# Substitutions in a nanobody directed at a Pseudomonas DUF4286 protein

The surface that the binder covered on its target, a DUF4286 family protein from Pseudomonas, was made up of loops, helical segments and a few strand residues. The binder was a nanobody (VHH), numbered sequentially along its chain. All structures and outcomes described here were computed, and none was tested experimentally.

Target sequence: MARSRYLVFSNPVPGREAEFDAWYDRRHLKDVLATPGFVAAQRFRSAAGEGPDGTRYLAMYEVVGRDPVAALKRLRAKVDSAALLISPALDLGSVSASLWLPASEP

Starting nanobody: QVQLVESGGGLVQPRGSLRLSCAASGFTFSEYYMSWYRQAPGKEREMVSTILGNGRVLNYSDSVKGRFTISRDNAKNTVYLHMNSLKPEDTAVYYCNANNGLRNPWGQGTQVTVSS

Modelled complex:
């Protein structure tokens, strides 16, 4: 069964880029993947700052199961807990997130 | 439908104080992280502060730390920005923002002007 994709574009708070990268790479991807339904993650940088509203970073997650919206609800429920720490280096208002369902098989 | 309505802006003297409010509707407020941003004429919009759904303050920008306090009242679906020791550099349109990992709505802004 083809996997859904959850795309998260974001920027760090200016001047806190190293803290943002360290948090994402060493903690955040793992915490998201501990959520049932999320099975893979990869981070990307924009080649030319071309993300939504000029965002420079993308985290792409693969989501499995019949109800990927329910998987997102499980993820959101963890954000208020130690299981999904949010870094102060994240510029939260820069976040543009969307869920993409399979339209074809790979 | 999701709405965010800012209020409390106005003209204030330097070293004065203001409280901004942002009233939210159309969603489960406690599930959203709330932020204040500001934009001065000719400048990029900048983060001021973010508060998480459980009331934990995530951050303040260095320019406002120690002078501004973010808080939320989940029973009233409202986030606040208490601004003390105001400076002319704080003059801007202040925007309320919400985020739940899927939706990221913005308010229309309230003007704060600090001048003697």
């Amino acid at each position: 069964m083809a996997r859904s994709r959850y795309l998260v574009f974001s920027n760090p708070v200016p001047g806190r880029e190293a803290e943002f990268d360290a948090w994402y790479d060493r903690r955040h991807l793992k915490d998201v993947l501990a959520t049932p339904g999320f099975v893979a993650a990869q981070r990307f940088r924009s080649a030319a700052g071309e993300g939504p509203d000029g965002t420079r970073y993308l985290a792409m997650y693969e989501v499995v199961g019949r109800d990927p919206v329910a998987a997102l609800k499980r993820l959101r429920a963890k954000v208020d807990s130690a299981a999904l720490l949010i870094s102060p280096a994240l510029d939260l208002g820069s976040v543009s997130a969307s869920l993409w369902l399979p339209a074809s098989e790979p | 439908q999701v709405q965010l309505v800012e209020s409390g802006g106005g003209l204030v003297q330097p070293r004065g104080s203001l409280r901004l409010s942002c009233a939210a509707s159309g969603f489960t407020f406690s599930e959203y992280y709330m932020s204040w941003y500001r934009q001065a004429p000719g400048k990029e919009r900048e983060m001021v502060s973010t508060i998480l759904g459980n009331g934990r303050v995530l951050n303040y920008s260095d320019s406002v730390k120690g002078r501004f306090t973010i808080s939320r009242d989940n029973a009233k679906n409202t986030v606040y920005l208490h601004m003390n020791s105001l400076k002319p550099e704080d003059t801007a349109v202040y925007y309320c923002n919400a985020n739940n990992g899927l939706r990221n709505p913005w308010g229309q802004g309230t003007q704060v002007t600090v001048s003697s």

Initially, the binder's Tyr33 and Thr50 lay against target Leu92, while its Leu58 covered the target loop from Ile86 to Pro88. Framework Tyr37 hydrogen-bonded to target Asp91 and Gly93, and CDR3 extended to target Tyr6, Leu72 and Arg76. Each mutant was made from the running best and compared with it.

## G53P

With G53P introduced, the predicted affinity for the target rose. Gly53 in CDR2 had only grazed target Asp80, whereas proline rested against both Val79 and Asp80. The binder's Asn54 gained a backbone hydrogen bond to Asp80, and its Tyr33 reached target Ile86. Proline probably supplied compact nonpolar surface while stiffening the loop. This mutant became the running best.

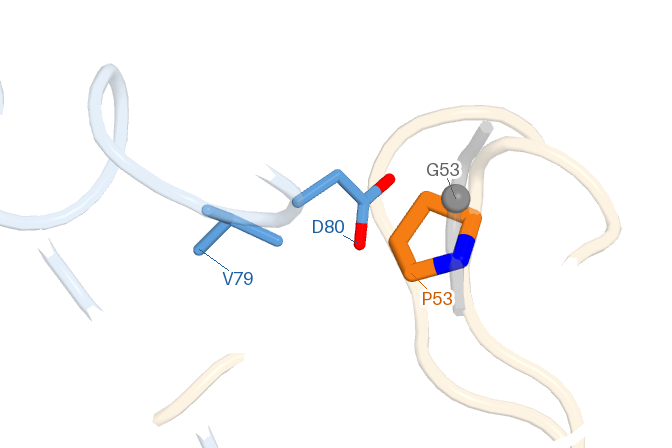
G53P beside target Val79 and Asp80, with the old side chain gray, the new one orange and target residues blue. The close-ups each come from a single predicted structure, whose polar contacts are dashed; the text goes by what most predictions agree on, which may be fewer bonds.

## Y33E and L58Y

The Y33E/L58Y mutant's predicted engagement faded sharply, and it could not be placed reliably on the target. Tyr33 in CDR1 had covered target Val79, Ile86 and Leu92, a nonpolar patch ill suited to glutamate, while tyrosine may have been too bulky to replace Leu58 in CDR2. Their effects could not be separated.

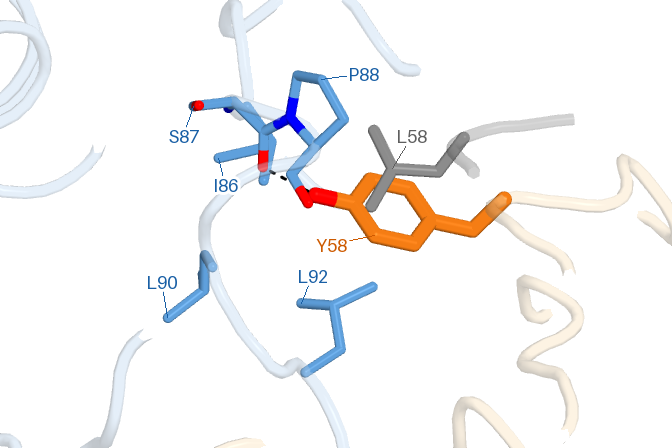
L58Y with target Ile86, Ser87, Pro88, Leu90 and Leu92.

## N100D

The N100D mutant's computed affinity increased. Asn100 in CDR3 had made only marginal contact with the helical Arg76 of the target. Aspartate, similar in shape but negatively charged, formed a salt bridge and a backbone hydrogen bond with it, which plausibly explained the gain. N100D was carried forward alongside G53P.

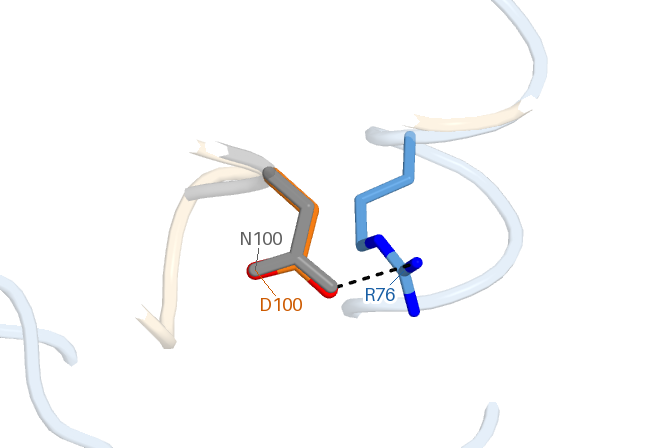
N100D beside target Arg76.

## P53H

Under P53H, predicted binding deteriorated against the running best. Histidine kept the contact with target Val79 but not with Asp80. The binder's Leu52 and Arg56 now met Asp80, but its Asn54 lost the backbone hydrogen bond there, suggesting that the loop had shifted without proline.

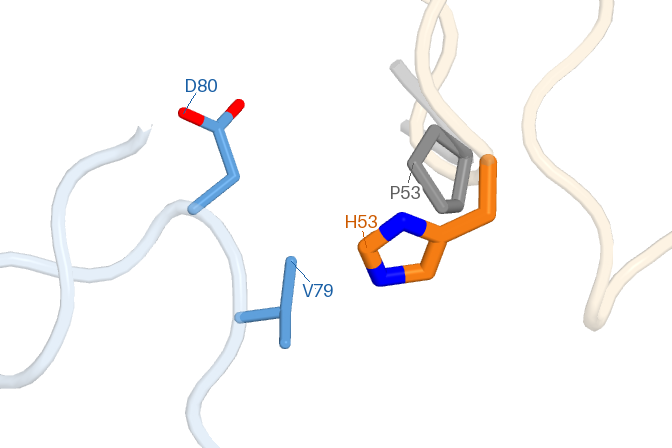
P53H beside target Val79 and Asp80.

## T50V

With T50V introduced, the modelled affinity fell steeply. Valine touched target Leu92 just as threonine had, but the binder's Tyr33, Met47 and Pro53 lost nonpolar contacts, despite a new salt bridge from its Arg56 to target Asp80. The threonine hydroxyl may have helped position CDR2, although the local contacts offered no explanation.

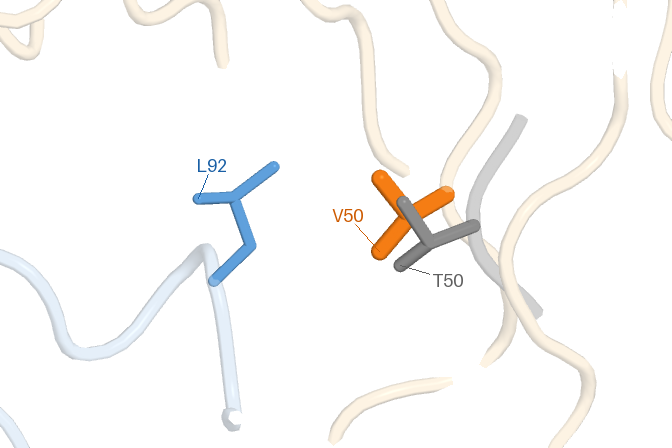
T50V beside target Leu92.

## P53G and D100V

The P53G/D100V mutant's expected engagement faded greatly, leaving no dependable binding arrangement. It reversed the proline substitution beside target Val79 and Asp80 and removed the charge paired with Arg76. Since the starting design had adopted a defined position with Gly53, valine was the likelier culprit, though it was not tested alone.

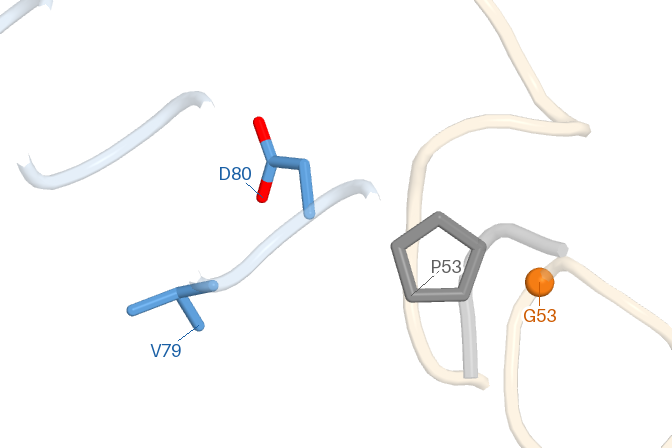
P53G beside target Val79 and Asp80.

## L58F

The L58F mutant's predicted affinity decreased substantially. Phenylalanine retained leucine's contacts with target Ile86, Ser87 and Pro88 and added Leu92. However, the binder's Tyr33 lost target Ile86, Pro53 lost Val79, and Asn54 lost its backbone bond to Asp80. The larger ring may have displaced its neighbours.

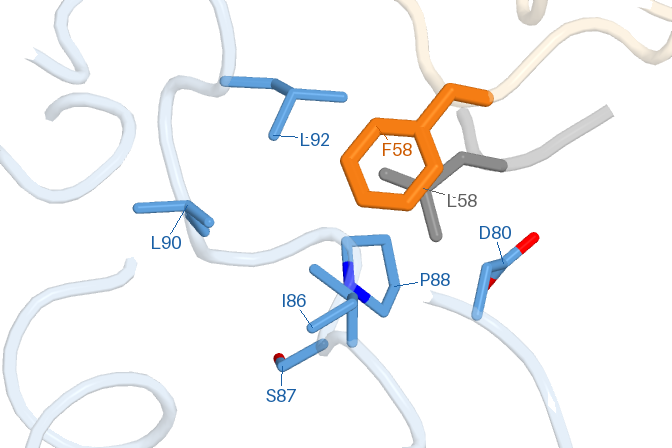
L58F with target Asp80, Ile86, Ser87, Pro88, Leu90 and Leu92.

## N104G

Under N104G, computed binding deteriorated markedly. Asn104 in CDR3 had hydrogen-bonded to the backbone of target Gly93 and Val95, whereas glycine made no lasting contact. The binder's Leu102 found new contacts at target Tyr6 and Ala97, but these apparently could not replace the amide's anchoring role.

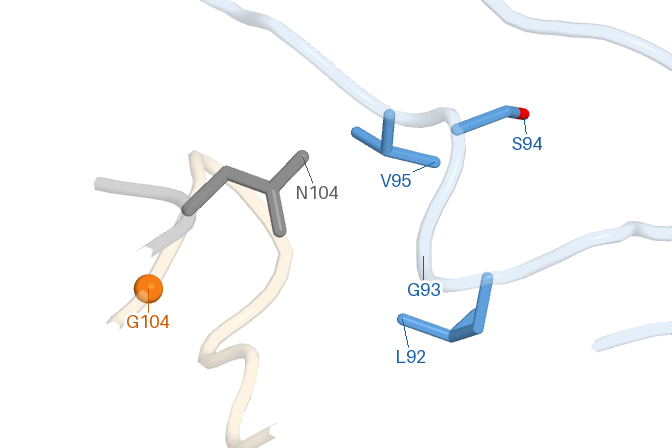
N104G beside target Leu92, Gly93, Ser94 and Val95.

## N97L

With N97L introduced, the predicted affinity dropped heavily. Asn97 in CDR3 had only brushed target Leu92 and Gly93, while leucine pressed against Gly93. The binder's Tyr37 lost its packing with target Asp91, and its Glu31 lost a salt bridge to target Arg76. There was probably little room for added nonpolar bulk here.

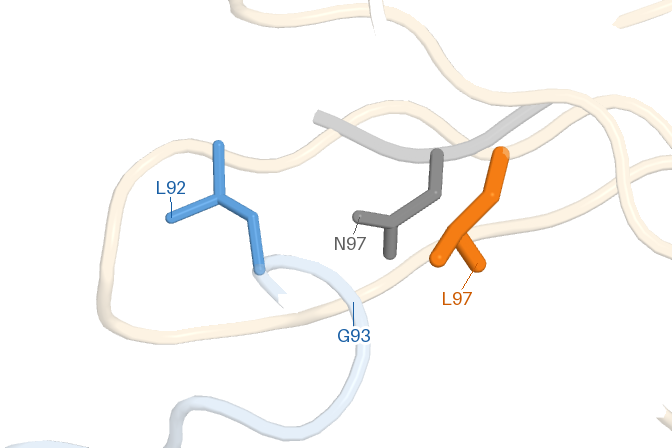
N97L beside target Leu92 and Gly93.

## N54H

The N54H mutant's modelled engagement weakened. Histidine in CDR2 still touched and hydrogen-bonded to target Asp80, but the backbone bond made by asparagine disappeared. So did the binder's Pro53 contact with Asp80 and its Glu31 salt bridge to target Arg76, suggesting a less comfortable fit for the ring.

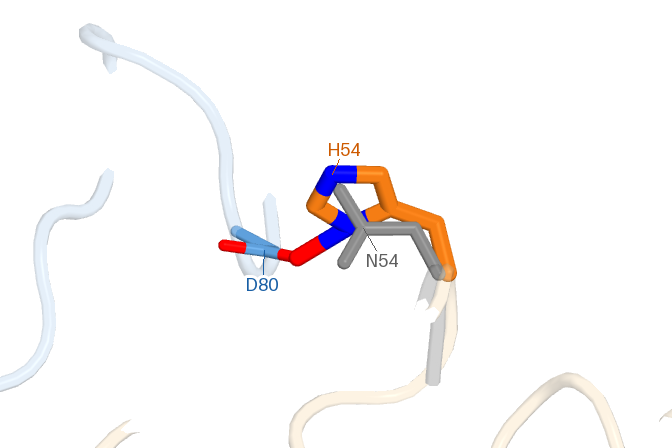
N54H beside target Asp80.

## E31W and P53Y

The E31W/P53Y mutant's computed affinity decreased greatly. Tryptophan in CDR1 leaned on target Arg76 but could not reproduce glutamate's salt bridge. Tyrosine touched target Val79 and hydrogen-bonded to its backbone, yet both it and the binder's Asn54 lost contact with Asp80. Either substitution could have been responsible.

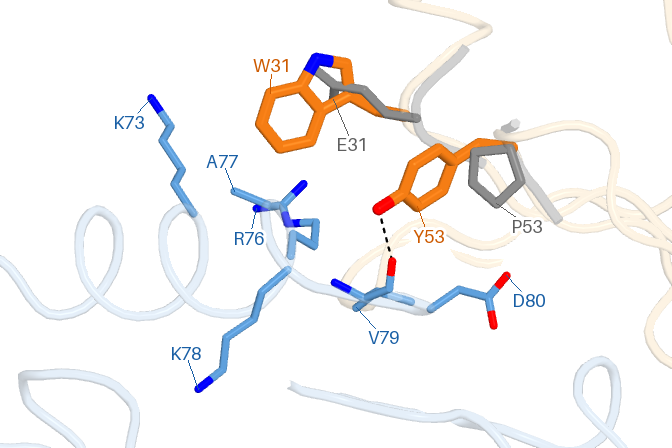
E31W and P53Y with target Lys73, Arg76, Ala77, Lys78, Val79 and Asp80.

## P53T

Under P53T, predicted binding fell far below the running best. Threonine hydrogen-bonded to target Asp80 but gave up Val79. As with histidine and tyrosine, the binder's Asn54 lost its backbone bond and its Tyr33 left target Ile86, consistent with proline having shaped the loop.

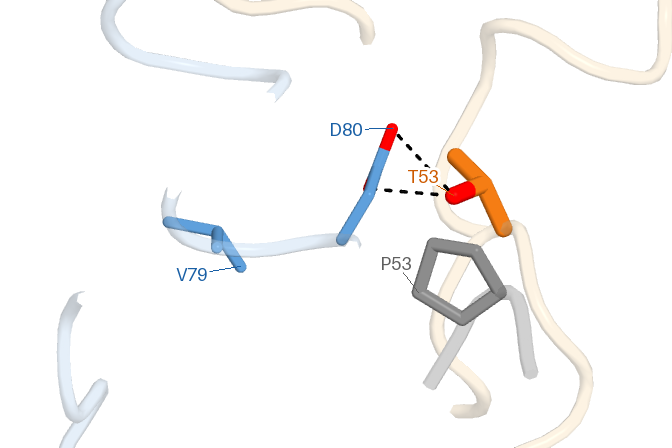
P53T beside target Val79 and Asp80.

## D100T

With D100T introduced, the expected affinity fell sharply, and the nanobody had no well-defined position. Threonine could not form aspartate's salt bridge with target Arg76. Because neutral asparagine had been tolerated, charge seemed only part of the explanation: the branching close to the backbone, shared by threonine and valine, may also have distorted CDR3.

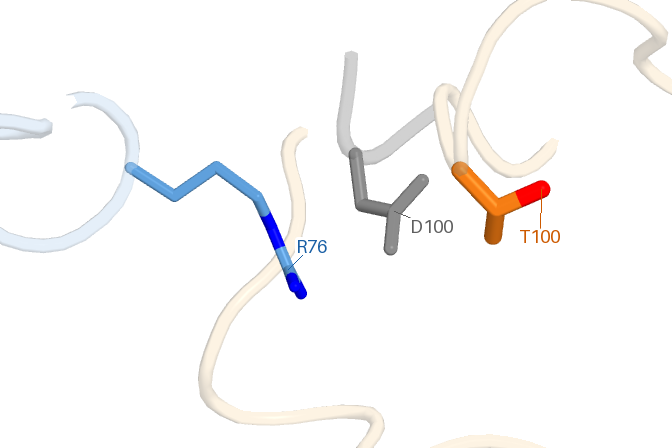
D100T, laid onto the earlier design's pose, beside target Arg76.

## L58M

The L58M mutant's predicted engagement faded considerably. Methionine kept target Ile86 and Pro88 but exchanged Ser87 for Leu92, and the binder's Asn59 no longer lay against Pro88. As with phenylalanine, contacts with target Val79 and Asp80 also suffered, suggesting that leucine's shape mattered beyond its hydrophobicity.

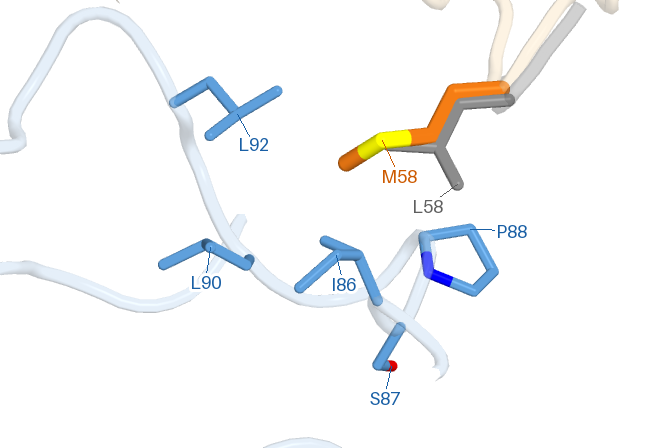
L58M with target Ile86, Ser87, Pro88, Leu90 and Leu92.

## L102R

The L102R mutant's modelled affinity decreased. Leu102 in CDR3 had rested against target Leu72 and Ser98. Arginine instead lay beside target Arg76, where the like charges presumably repelled. The binder's Glu31 also lost its salt bridge to Arg76 and approached the similarly charged target Asp80.

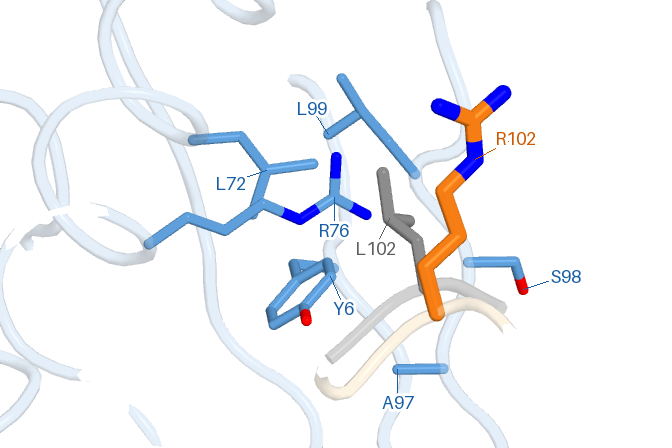
L102R with target Tyr6, Leu72, Arg76, Ala97, Ser98 and Leu99.

## S35A

Under S35A, predicted binding deteriorated relative to the running best. Serine and alanine at this CDR1 position both made only glancing contact with target Leu92, so the contacts did not explain the loss.

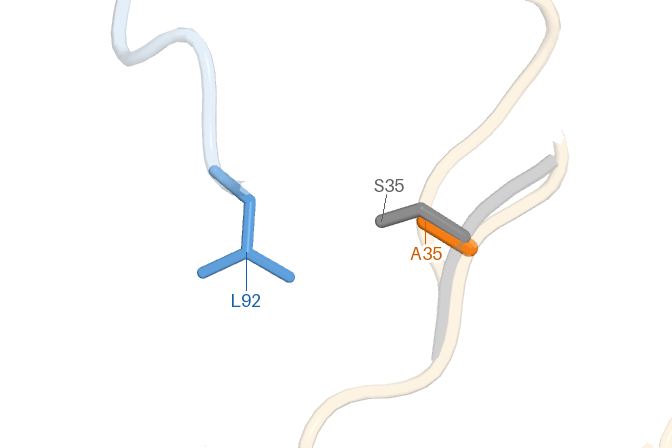
S35A beside target Leu92.

## Y33F and G101F

With Y33F and G101F introduced, the computed affinity rose. Phe33 preserved tyrosine's contacts with target Val79, Ile86 and Leu92. Phe101 in CDR3 kept glycine's backbone hydrogen bond to target Tyr6 and added a ring against Val79, Leu90, Leu92 and Val95. The binder's Leu52, Asn54 and Arg56 made new contacts with target Asp80, while Glu31 lost its salt bridge and Pro53 left Val79. Covering the nonpolar patch was a plausible benefit, but neither substitution was tested alone. Both were retained.

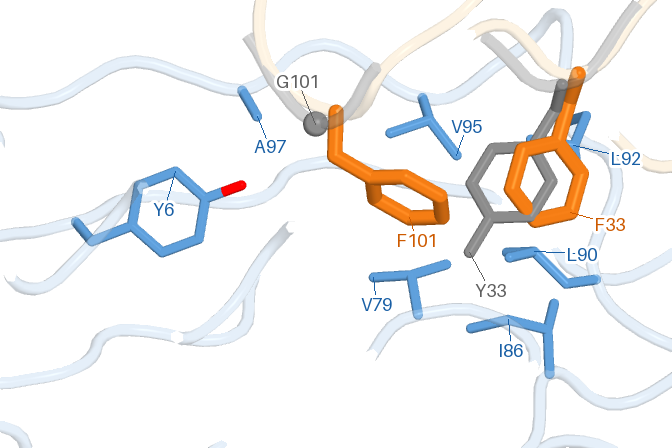
Y33F and G101F with target Tyr6, Val79, Ile86, Leu90, Leu92, Val95 and Ala97.

## The resulting design

The best design overall combined Y33F, G53P, N100D and G101F. Its interface was modelled with confidence, and its predicted binding was far stronger than that of the starting nanobody.

Final nanobody: QVQLVESGGGLVQPRGSLRLSCAASGFTFSEYFMSWYRQAPGKEREMVSTILPNGRVLNYSDSVKGRFTISRDNAKNTVYLHMNSLKPEDTAVYYCNANDFLRNPWGQGTQVTVSS

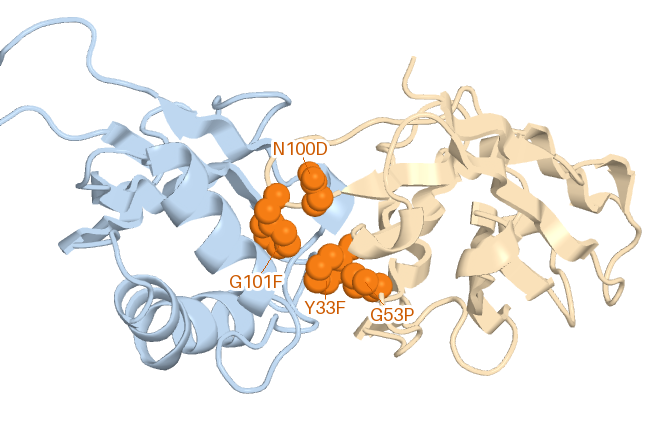
The whole final complex, with the target pale blue, the binder pale orange and side chains differing from the start as orange spheres.

## What the target asked of a binder

The predictions favored covering the target's nonpolar patch of Val79, Ile86, Leu90, Leu92 and Val95 with aromatic rings at binder positions 33 and 101, with leucine at 58 against the Ile86–Pro88 loop. Near target Arg76, they favored aspartate at 100 and leucine at 102. Beside target Asp80, they preferred proline at 53 and asparagine at 54, with the binder's Arg56 supplying an opposite charge. Binder residues Tyr37, Asn99 and Asn104 hydrogen-bonded along the target stretch from Asp91 to Val95, and the small polar Ser35, Thr50 and Asn97 were best left unchanged.

The predictions disfavored positive charge beside target Arg76, threonine and probably valine at binder position 100, larger or longer side chains at 58, and loss of the amide at 104. A new local contact was often not enough, particularly when established contacts elsewhere were lost with it.